The target is the ribosome-associated translation inhibitor RaiA from a Gemmatimonadota bacterium.

Target sequence: MRVQFAARRCSVPDSIRERAEELVGALSRFDGRMSSADVVFEEDKRVQKVEVILHIDGASPVVASAEDGEFRVALDRVVDRAARMLRRARSRASDHKAPSVSSRGDLPE

Starting nanobody, numbered sequentially along the chain: QVQLQESGGGLVQAGGSLRLSCAASGSISNIRMMGWYRQAPGKEREFVAGIFKYGFISYADSVKGRFTISRDNDTVYLQMNSLKPEDTAVYYCAALKLLDGGGDEQQYYWGQGTQVTVSS

Computed backbone of the complex, before any changes:
């Protein structure tokens, strides 16, 4: 899986980029159709933000975001969140969800 | 809440072009992606194209080089060129928000769908 990085208003140490490539790359184990990921590092004052966009062939992309005072912690958190979203998306994939009138809950949101 | 209003579907001959539009309104300040999905009869809904908060763009392999997604403010467009019969589907505009600004919950909002039919 290809992992691409961007940094907005910050610089990212090589060790963090290497950790990101390893951890984000491993997310492909949740879905073999995952073709690439974009990882965005952003700093706003003392807040370090990490966002991950996972591109999955034939499925909805997964977007996860996390923040912390350190990029390493934010990165670990965003990877954990993305993994949970991927597991949840697999559960919903067995539900043929087309935009239609809801059968029990509310109308499609 | 996000409301999505689509337009631009129709019938076209193979090799032709169509342009879809989707206007977003409501609580649109935290949308992470706007894009297009499609669903052919008897098939699962599939991702077509998306434009993300930071300007990243993604296409399904089946439409690369033929479709172009773009955004002007709160409106997203899909220019569809060199259309093929296999592009026939209902096309849905989608918007993605993160429910808690960064948590592990995300919410998709959907348009009503617009039919695109490509005759051979």
């Amino acid at each position: 899986m290809r992992v691409q990085f961007a940094a907005r208003r910050c610089s990212v140490p090589d060790s963090i980029r290497e950790r990101a490539e390893e951890l984000v790359g491993a997310l492909s184990r949740f879905d073999g159709r995952m073709s690439s990921a974009d990882v965005v590092f952003e700093e706003d004052k003392r807040v370090q933000k990490v966002e991950v966009i996972l591109h999955i062939d034939g499925a909805s992309p997964v977007v996860a975001s996390a923040e912390d005072g350190e990029f390493r912690v934010a990165l670990d958190r965003v990877v954990d969140r993305a993994a949970r979203m991927l597991r949840r998306a697999r559960s919903r994939a067995s539900d043929h969800k087309a935009p239609s009138v809801s059968s029990r809950g509310d109308l499609p949101e | 809440q996000v409301q999505l209003q689509e337009s631009g579907g129709g019938l076209v001959q193979a090799g032709g072009s169509l342009r879809l539009s989707c206007a977003a309104s409501g609580s649109i300040s935290n949308i992470r992606m706007m894009g297009w999905y499609r669903q052919a009869p008897g098939k699962e809904r599939e991702f077509v194209a998306g434009i993300f908060k930071y300007g990243f763009i993604s296409y399904a392999d089946s439409v690369k080089g033929r479709f172009t997604i773009s955004r002007d403010n709160d409106t997203v467009y899909l220019q569809m060129n060199s259309l093929k019969p296999e592009d026939t589907a209902v096309y849905y505009c989608a918007a993605l928000k993160l429910l808690d600004g960064g948590g592990d919950e995300q919410q998709y909002y959907w348009g009503q769908g617009t039919q695109v039919t490509v005759s051979s």

Every verdict on binding comes from assessing a predicted interface, so structures and outcomes alike are computed rather than measured.

## Round 1: G103D

The binder's Gly103, in the CDR3 loop, only grazes the target's Arg81 and Met85. In what direction, if any, would G103D move binding?

Predicted binding stays put, so the parent sequence is unchanged. Asp103 brushes the target's Arg88, while the binder's Asp104 switches its salt bridge from that arginine to Arg81, perhaps an even trade.

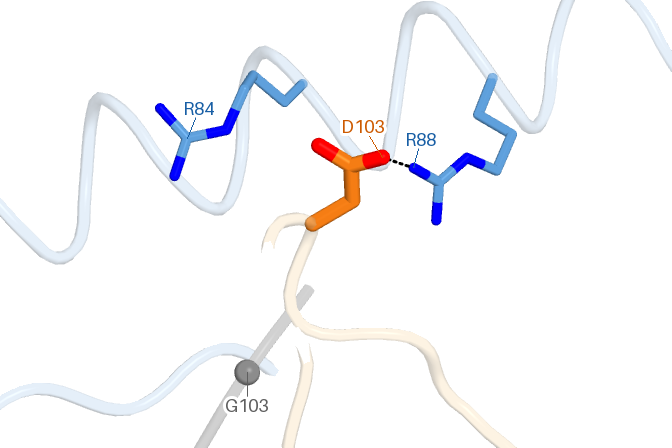
G103D near the target's Arg84 and Arg88, with the old binder overlaid on the new pose (old residue gray, new orange, target blue). Here and below, any dashes link polar atoms that lie close in one sampled model; a bond that most other predictions lack is treated as absent in the text.

## Round 2: Y109V

Tyr109, in CDR3, has no lasting contact with the target. Would Y109V make the binder better?

Probably not; it looks worse in the prediction. Val109 finds no partner either, but the binder shifts and its Asp104 leaves the target's Met85. The tyrosine may support the loop's shape.

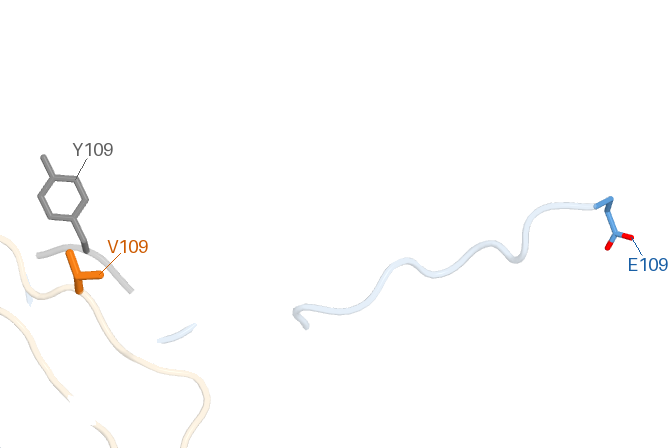
Y109V, shown with the target's Glu109.

## Round 3: D104P

Asp104, in CDR3, rests against the target's Met85 and holds Arg88 through a salt bridge and a backbone hydrogen bond. How would binding shift with D104P?

It is predicted to strengthen, and D104P enters the parent sequence. The binder repositions, setting Pro104 against the target's Arg84 and Leu98 against the target's Ser65. Proline restricts the backbone, which may steady the loop enough to outweigh the lost salt bridge.

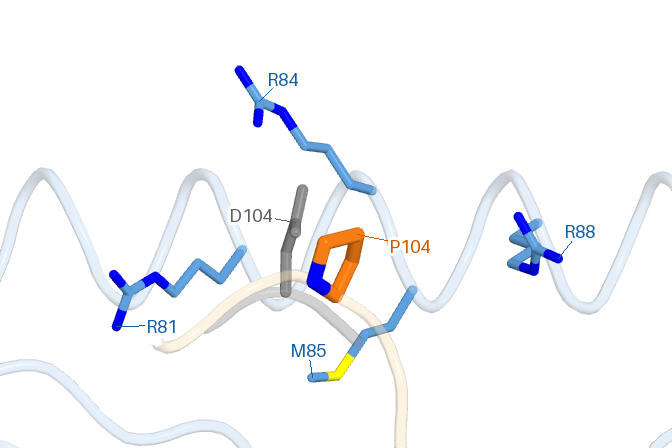
D104P beside the target's Arg81, Arg84, Met85 and Arg88.

## Round 4: Y54R

In CDR2, Tyr54 lies against the target's Arg8 and Val40 and hydrogen-bonds to Glu42. How would Y54R change the interaction?

It is expected to weaken it. Arg54 forms a salt bridge with Glu42 and still touches Arg8, but it brings positive charge close to the target's Arg8 and Arg9, and the pose moves. Repulsion and the lost Val40 contact probably outweigh the gain.

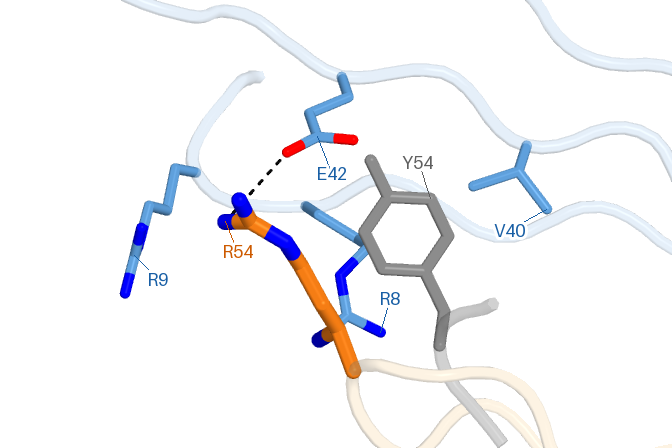
Y54R among the target's Arg8, Arg9, Val40 and Glu42.

## Round 5: F52Y

Phe52, in CDR2, covers a hydrophobic patch formed by the target's Ile53, Pro61 and Val63. Does F52Y give a better, worse or equivalent binder?

A worse one, by prediction. Tyr52 keeps Ile53 and hydrogen-bonds to the target's Asp38, but leaves Pro61 and Val63. Satisfying the added hydroxyl may pull the binder out of position.

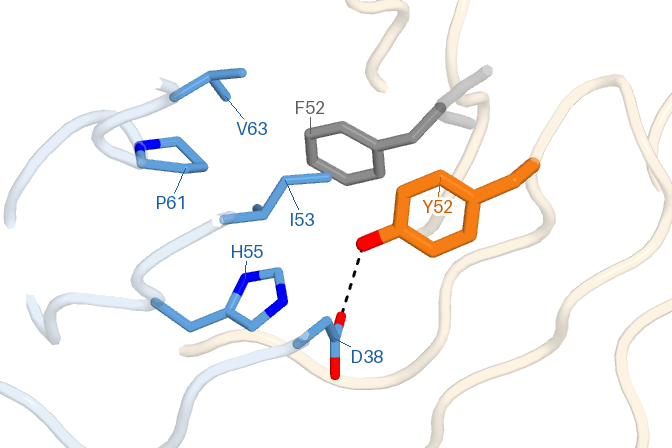
F52Y with the target's Asp38, Ile53, His55, Pro61 and Val63.

## Round 6: L98I

Leu98, in CDR3, leans on the target's Ser65. Which way, if any, would L98I move binding?

Downward, in the model. Ile98 touches the target's Val63 instead, and the binder shifts. Isoleucine branches closer to the backbone than leucine, a shape that may fit this strand less well.

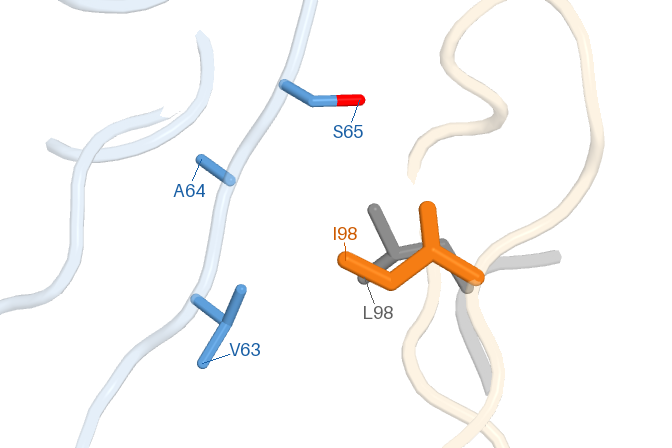
L98I beside the target's Val63, Ala64 and Ser65.

## Round 7: Y108M

Tyr108, in CDR3, makes only glancing contact with the target's Ser60 and Pro61. Would Y108M improve the binder?

Probably not; the computed result is worse. Met108 settles against both residues, but the binder moves and its Phe47 and Phe52 lose Pro61. The local gain seems to cost more useful packing elsewhere.

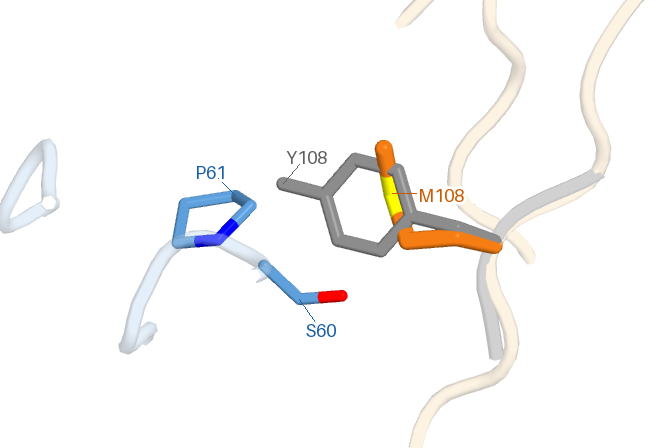
Y108M near the target's Ser60 and Pro61, with the old binder overlaid on the new pose.

## Round 8: K53R

Lys53, in CDR2, has no steady partner on the target. How would binding shift if the binder took on K53R?

The model has it strengthening, and the replacement is carried forward. Arg53 forms salt bridges with the target's Glu42 and Glu51. The charge is unchanged, so arginine's longer reach and broad, forked tip are the likely advantage.

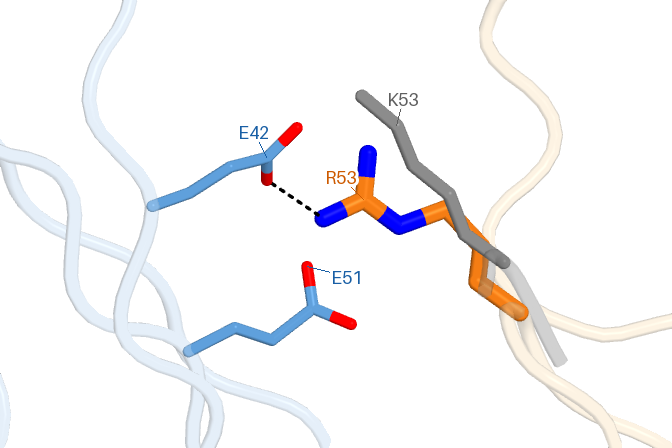
K53R with the target's Glu42 and Glu51.

## Round 9: G103D

The binder's Gly103, now next to a proline, just brushes the target's Arg81. How would G103D change the interaction in this setting?

It would weaken it, according to the prediction. Asp103 gains a salt bridge to the target's Arg88, but the binder's Arg53 loses Glu42 and its Gly102 loses a backbone hydrogen bond to Arg81. Glycine's flexibility may matter more beside Pro104 than it does in the starting loop.

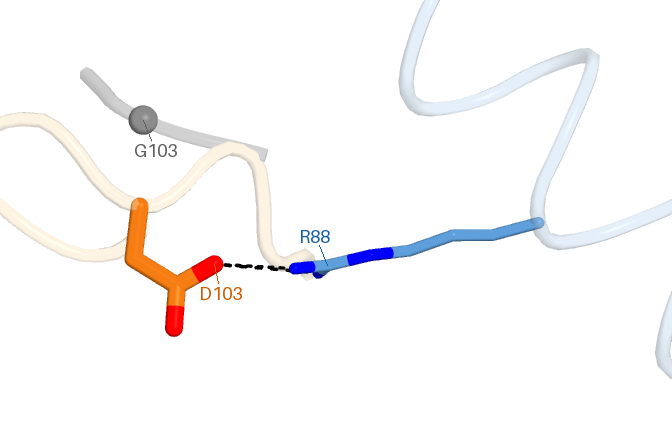
G103D near the target's Arg88, with the old binder overlaid on the new pose.

## Round 10: G101D

Gly101, in CDR3, makes a backbone hydrogen bond to the target's Arg81. Is the binder better, worse or equivalent with G101D?

Equivalent, as modelled, and the parent sequence stands. Asp101 loses that bond and sits near the target's like-charged Glu67. These contacts don't explain the lack of a penalty.

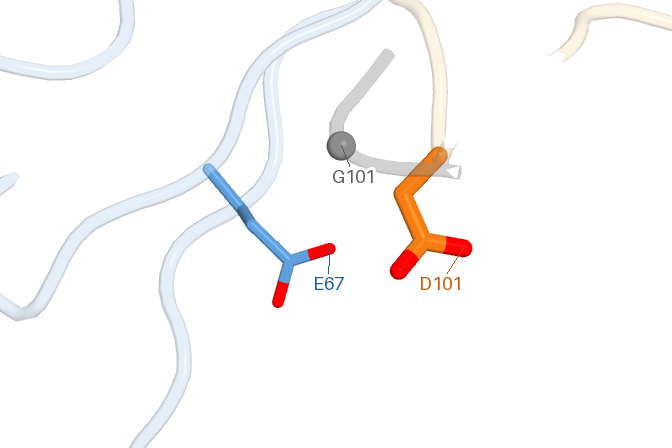
G101D near the target's Glu67.

## Round 11: F52N

The binder's Phe52 still spans the target's Ile53, Pro61 and Val63. In what direction, if any, would F52N move binding?

Sharply downward, the prediction says. Asn52 retains only Ile53, the pose changes, and the binder's Arg53 parts from Glu42. A small polar side chain is probably poor cover for this hydrophobic patch.

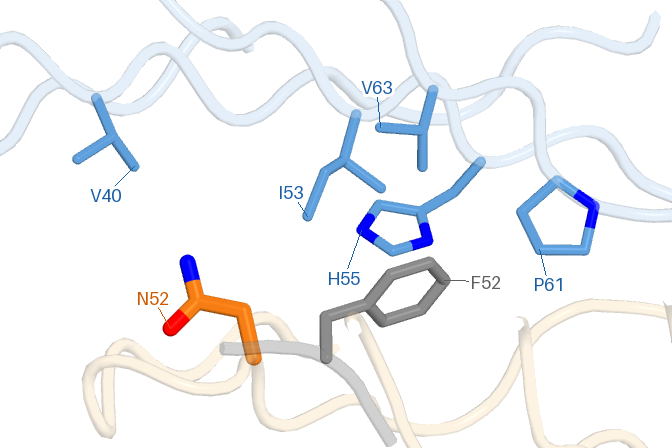
F52N with the target's Val40, Ile53, His55, Pro61 and Val63.

## Round 12: L96W

Leu96, in CDR3, sits against the target's Val63. Would L96W make the binder better?

Probably not; it looks far worse in the model. Trp96 reaches the target's Pro61 as well as Val63, but the binder shifts and its Phe47 and Phe52 lose Pro61. The bulky ring appears to crowd a space that is already filled.

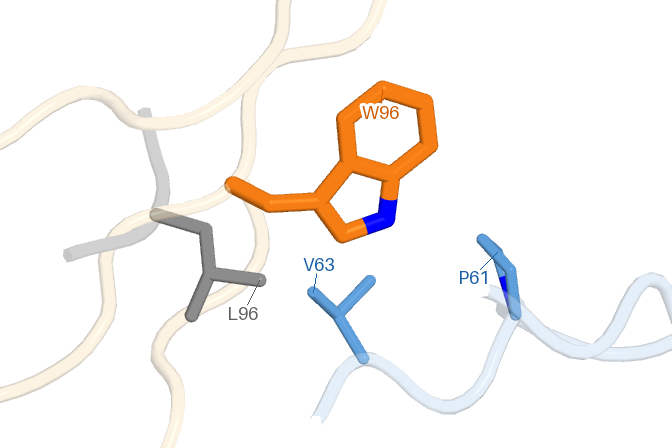
L96W beside the target's Pro61 and Val63.

## Round 13: L98V

The binder's Leu98 now lies along the target's Val63, Ala64 and Ser65. How would binding respond to L98V?

It is predicted to weaken greatly. Val98 holds no steady contact, and the pose moves. Valine shares isoleucine's early branch and is shorter still, suggesting that leucine's shape and reach both count.

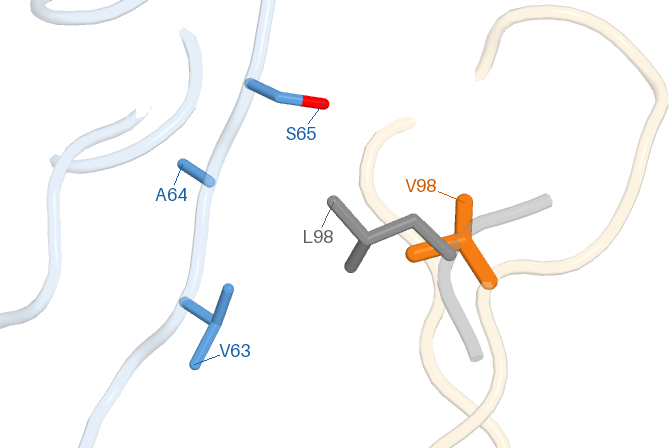
L98V beside the target's Val63, Ala64 and Ser65.

## Round 14: F52G

F52G removes the binder's ring that lies over the target's Ile53, Pro61 and Val63. How would that change the interaction?

It is expected to weaken it severely. The model cannot place the binder with confidence, so there are no new contacts to interpret. Together with the tyrosine and asparagine results, this suggests that Phe52 is an anchor.

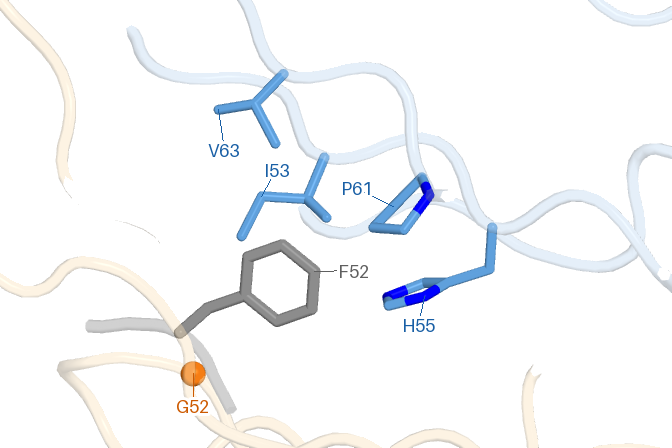
F52G with the target's Ile53, His55, Pro61 and Val63.

## Round 15: Q107F

Gln107, in CDR3, lightly touches Arg104 and Gly105 in the target's tail. Does Q107F yield a better, worse or equivalent binder?

The predicted binder is equivalent, so the replacement is not kept. Phe107 rests against the target's Asp106, a charged residue that probably offers an aromatic ring little reward.

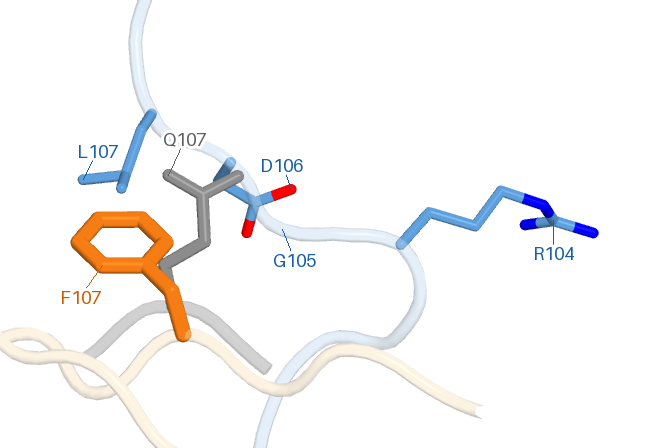
Q107F near the target's Arg104, Gly105, Asp106 and Leu107.

## Round 16: D100G

Asp100, in CDR3, makes no consistent contact with the target. Which way, if any, would D100G move binding?

Upward, by prediction, and it joins the parent sequence. Gly100 only skims the target's Arg81. The binder's Gly101 and Gly102, however, trade their backbone hydrogen bonds to Arg81 for bonds to the target's Ser65, and Pro104 meets the target's Arg84. Added flexibility may let the loop settle against the strand.

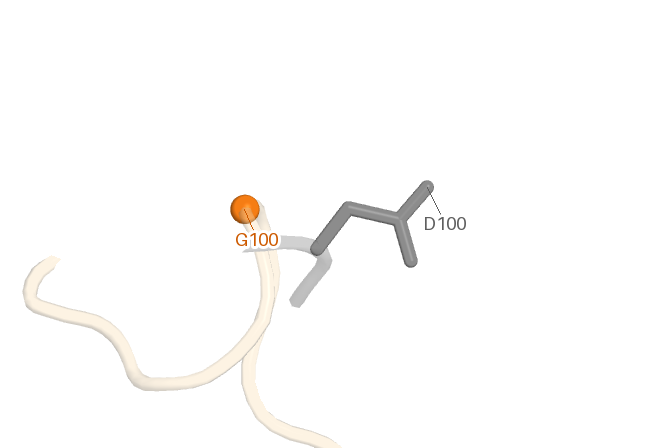
D100G, with no target residue close enough to draw.

## Round 17: F56S

Phe56, in CDR2, lies across the target's Asp38, Val40 and Ile53. Would F56S improve the binder?

Probably not; computed binding is far worse. Ser56 hydrogen-bonds to Asp38, but the ring's packing is gone and the binder's Arg53 loses Glu42. A polar bond seems a poor exchange for covering a hydrophobic surface.

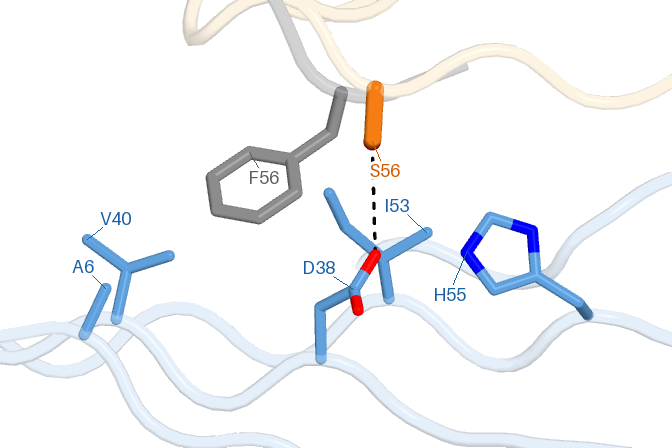
F56S with the target's Ala6, Asp38, Val40, Ile53 and His55.

## Round 18: G101R

The binder's Gly101 now hydrogen-bonds through its backbone to the target's Ser65. How would binding shift with G101R?

It would likely weaken, going by the model. Arg101 makes its backbone bond to the target's Arg81 instead, while the binder's Arg32 loses Ser65 and its Pro104 loses Arg84. Aspartate is tolerated here in an earlier parent sequence, so the trouble may be arginine's size or charge, or the loop's new arrangement.

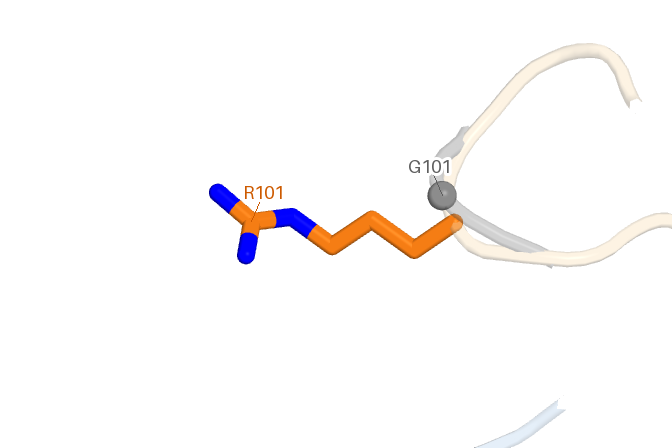
G101R, with no target residue near enough to show.

## Round 19: G103K

The binder's Gly103 remains in faint contact with the target's Arg81. How would G103K change the interaction?

It is predicted to weaken it greatly. Lys103 finds no steady partner, the pose shifts, and the binder's Arg32 and Arg53 lose the target's Ser65 and Glu42, respectively. Losing glycine may strain the loop, and positive charge near the target's arginine-rich helix could add to the cost.

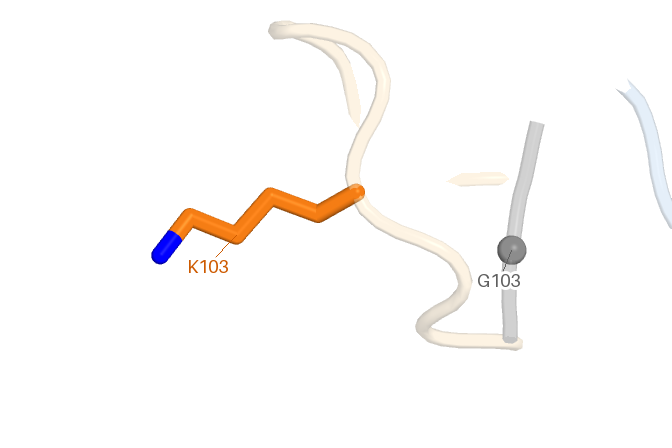
G103K, with the old binder overlaid on the new pose and no target residue in range.

## What this target wants

The best design combines K53R, D100G and D104P. It is predicted to bind far better than the starting nanobody, and its interface is modelled with confidence.

Final sequence: QVQLQESGGGLVQAGGSLRLSCAASGSISNIRMMGWYRQAPGKEREFVAGIFRYGFISYADSVKGRFTISRDNDTVYLQMNSLKPEDTAVYYCAALKLLGGGGPEQQYYWGQGTQVTVSS

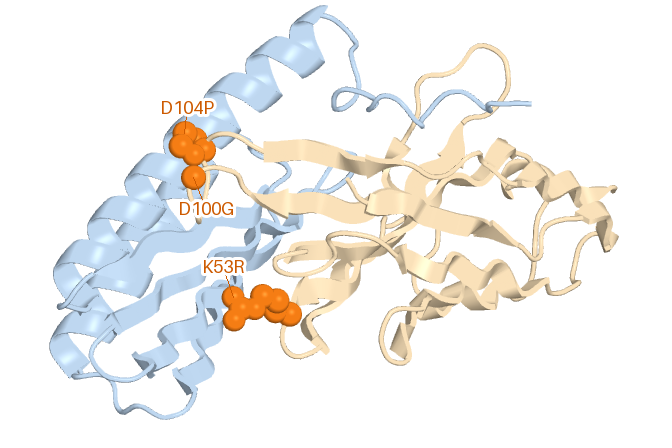
The final complex, with the target pale blue, the binder pale orange and the changed side chains as orange spheres.

The predictions favor a closely fitted hydrophobic core over the target's strands. The binder's Phe52 covers Ile53, Pro61 and Val63, its Tyr54 and Phe56 cover Val40, and its Leu96 and Leu98 meet Val63. Aromatic rings in CDR2 and leucines in CDR3 fare best, and even the conservative F52Y and L98I lose ground. In the binder's framework, Tyr37 and Phe47 hold the target's loop at Ser60 and Pro61.

Around that core, the models favor matched charges: the binder's Arg53 faces the target's Glu42 and Glu51, its Arg32 also meets Glu51, and its Glu105 pairs with the target's Arg88. In CDR3, they favor glycines at positions 100 to 103, which seem to let the backbone reach the target's Ser65, followed by a proline against the helix.

The predictions argue against shrinking the binder's core side chains or making them polar, adding bulk at position 96, and placing positive charge at 54, 101 or 103. They also favor keeping its Tyr108 and Tyr109, since even a residue with little direct contact may help hold the pose.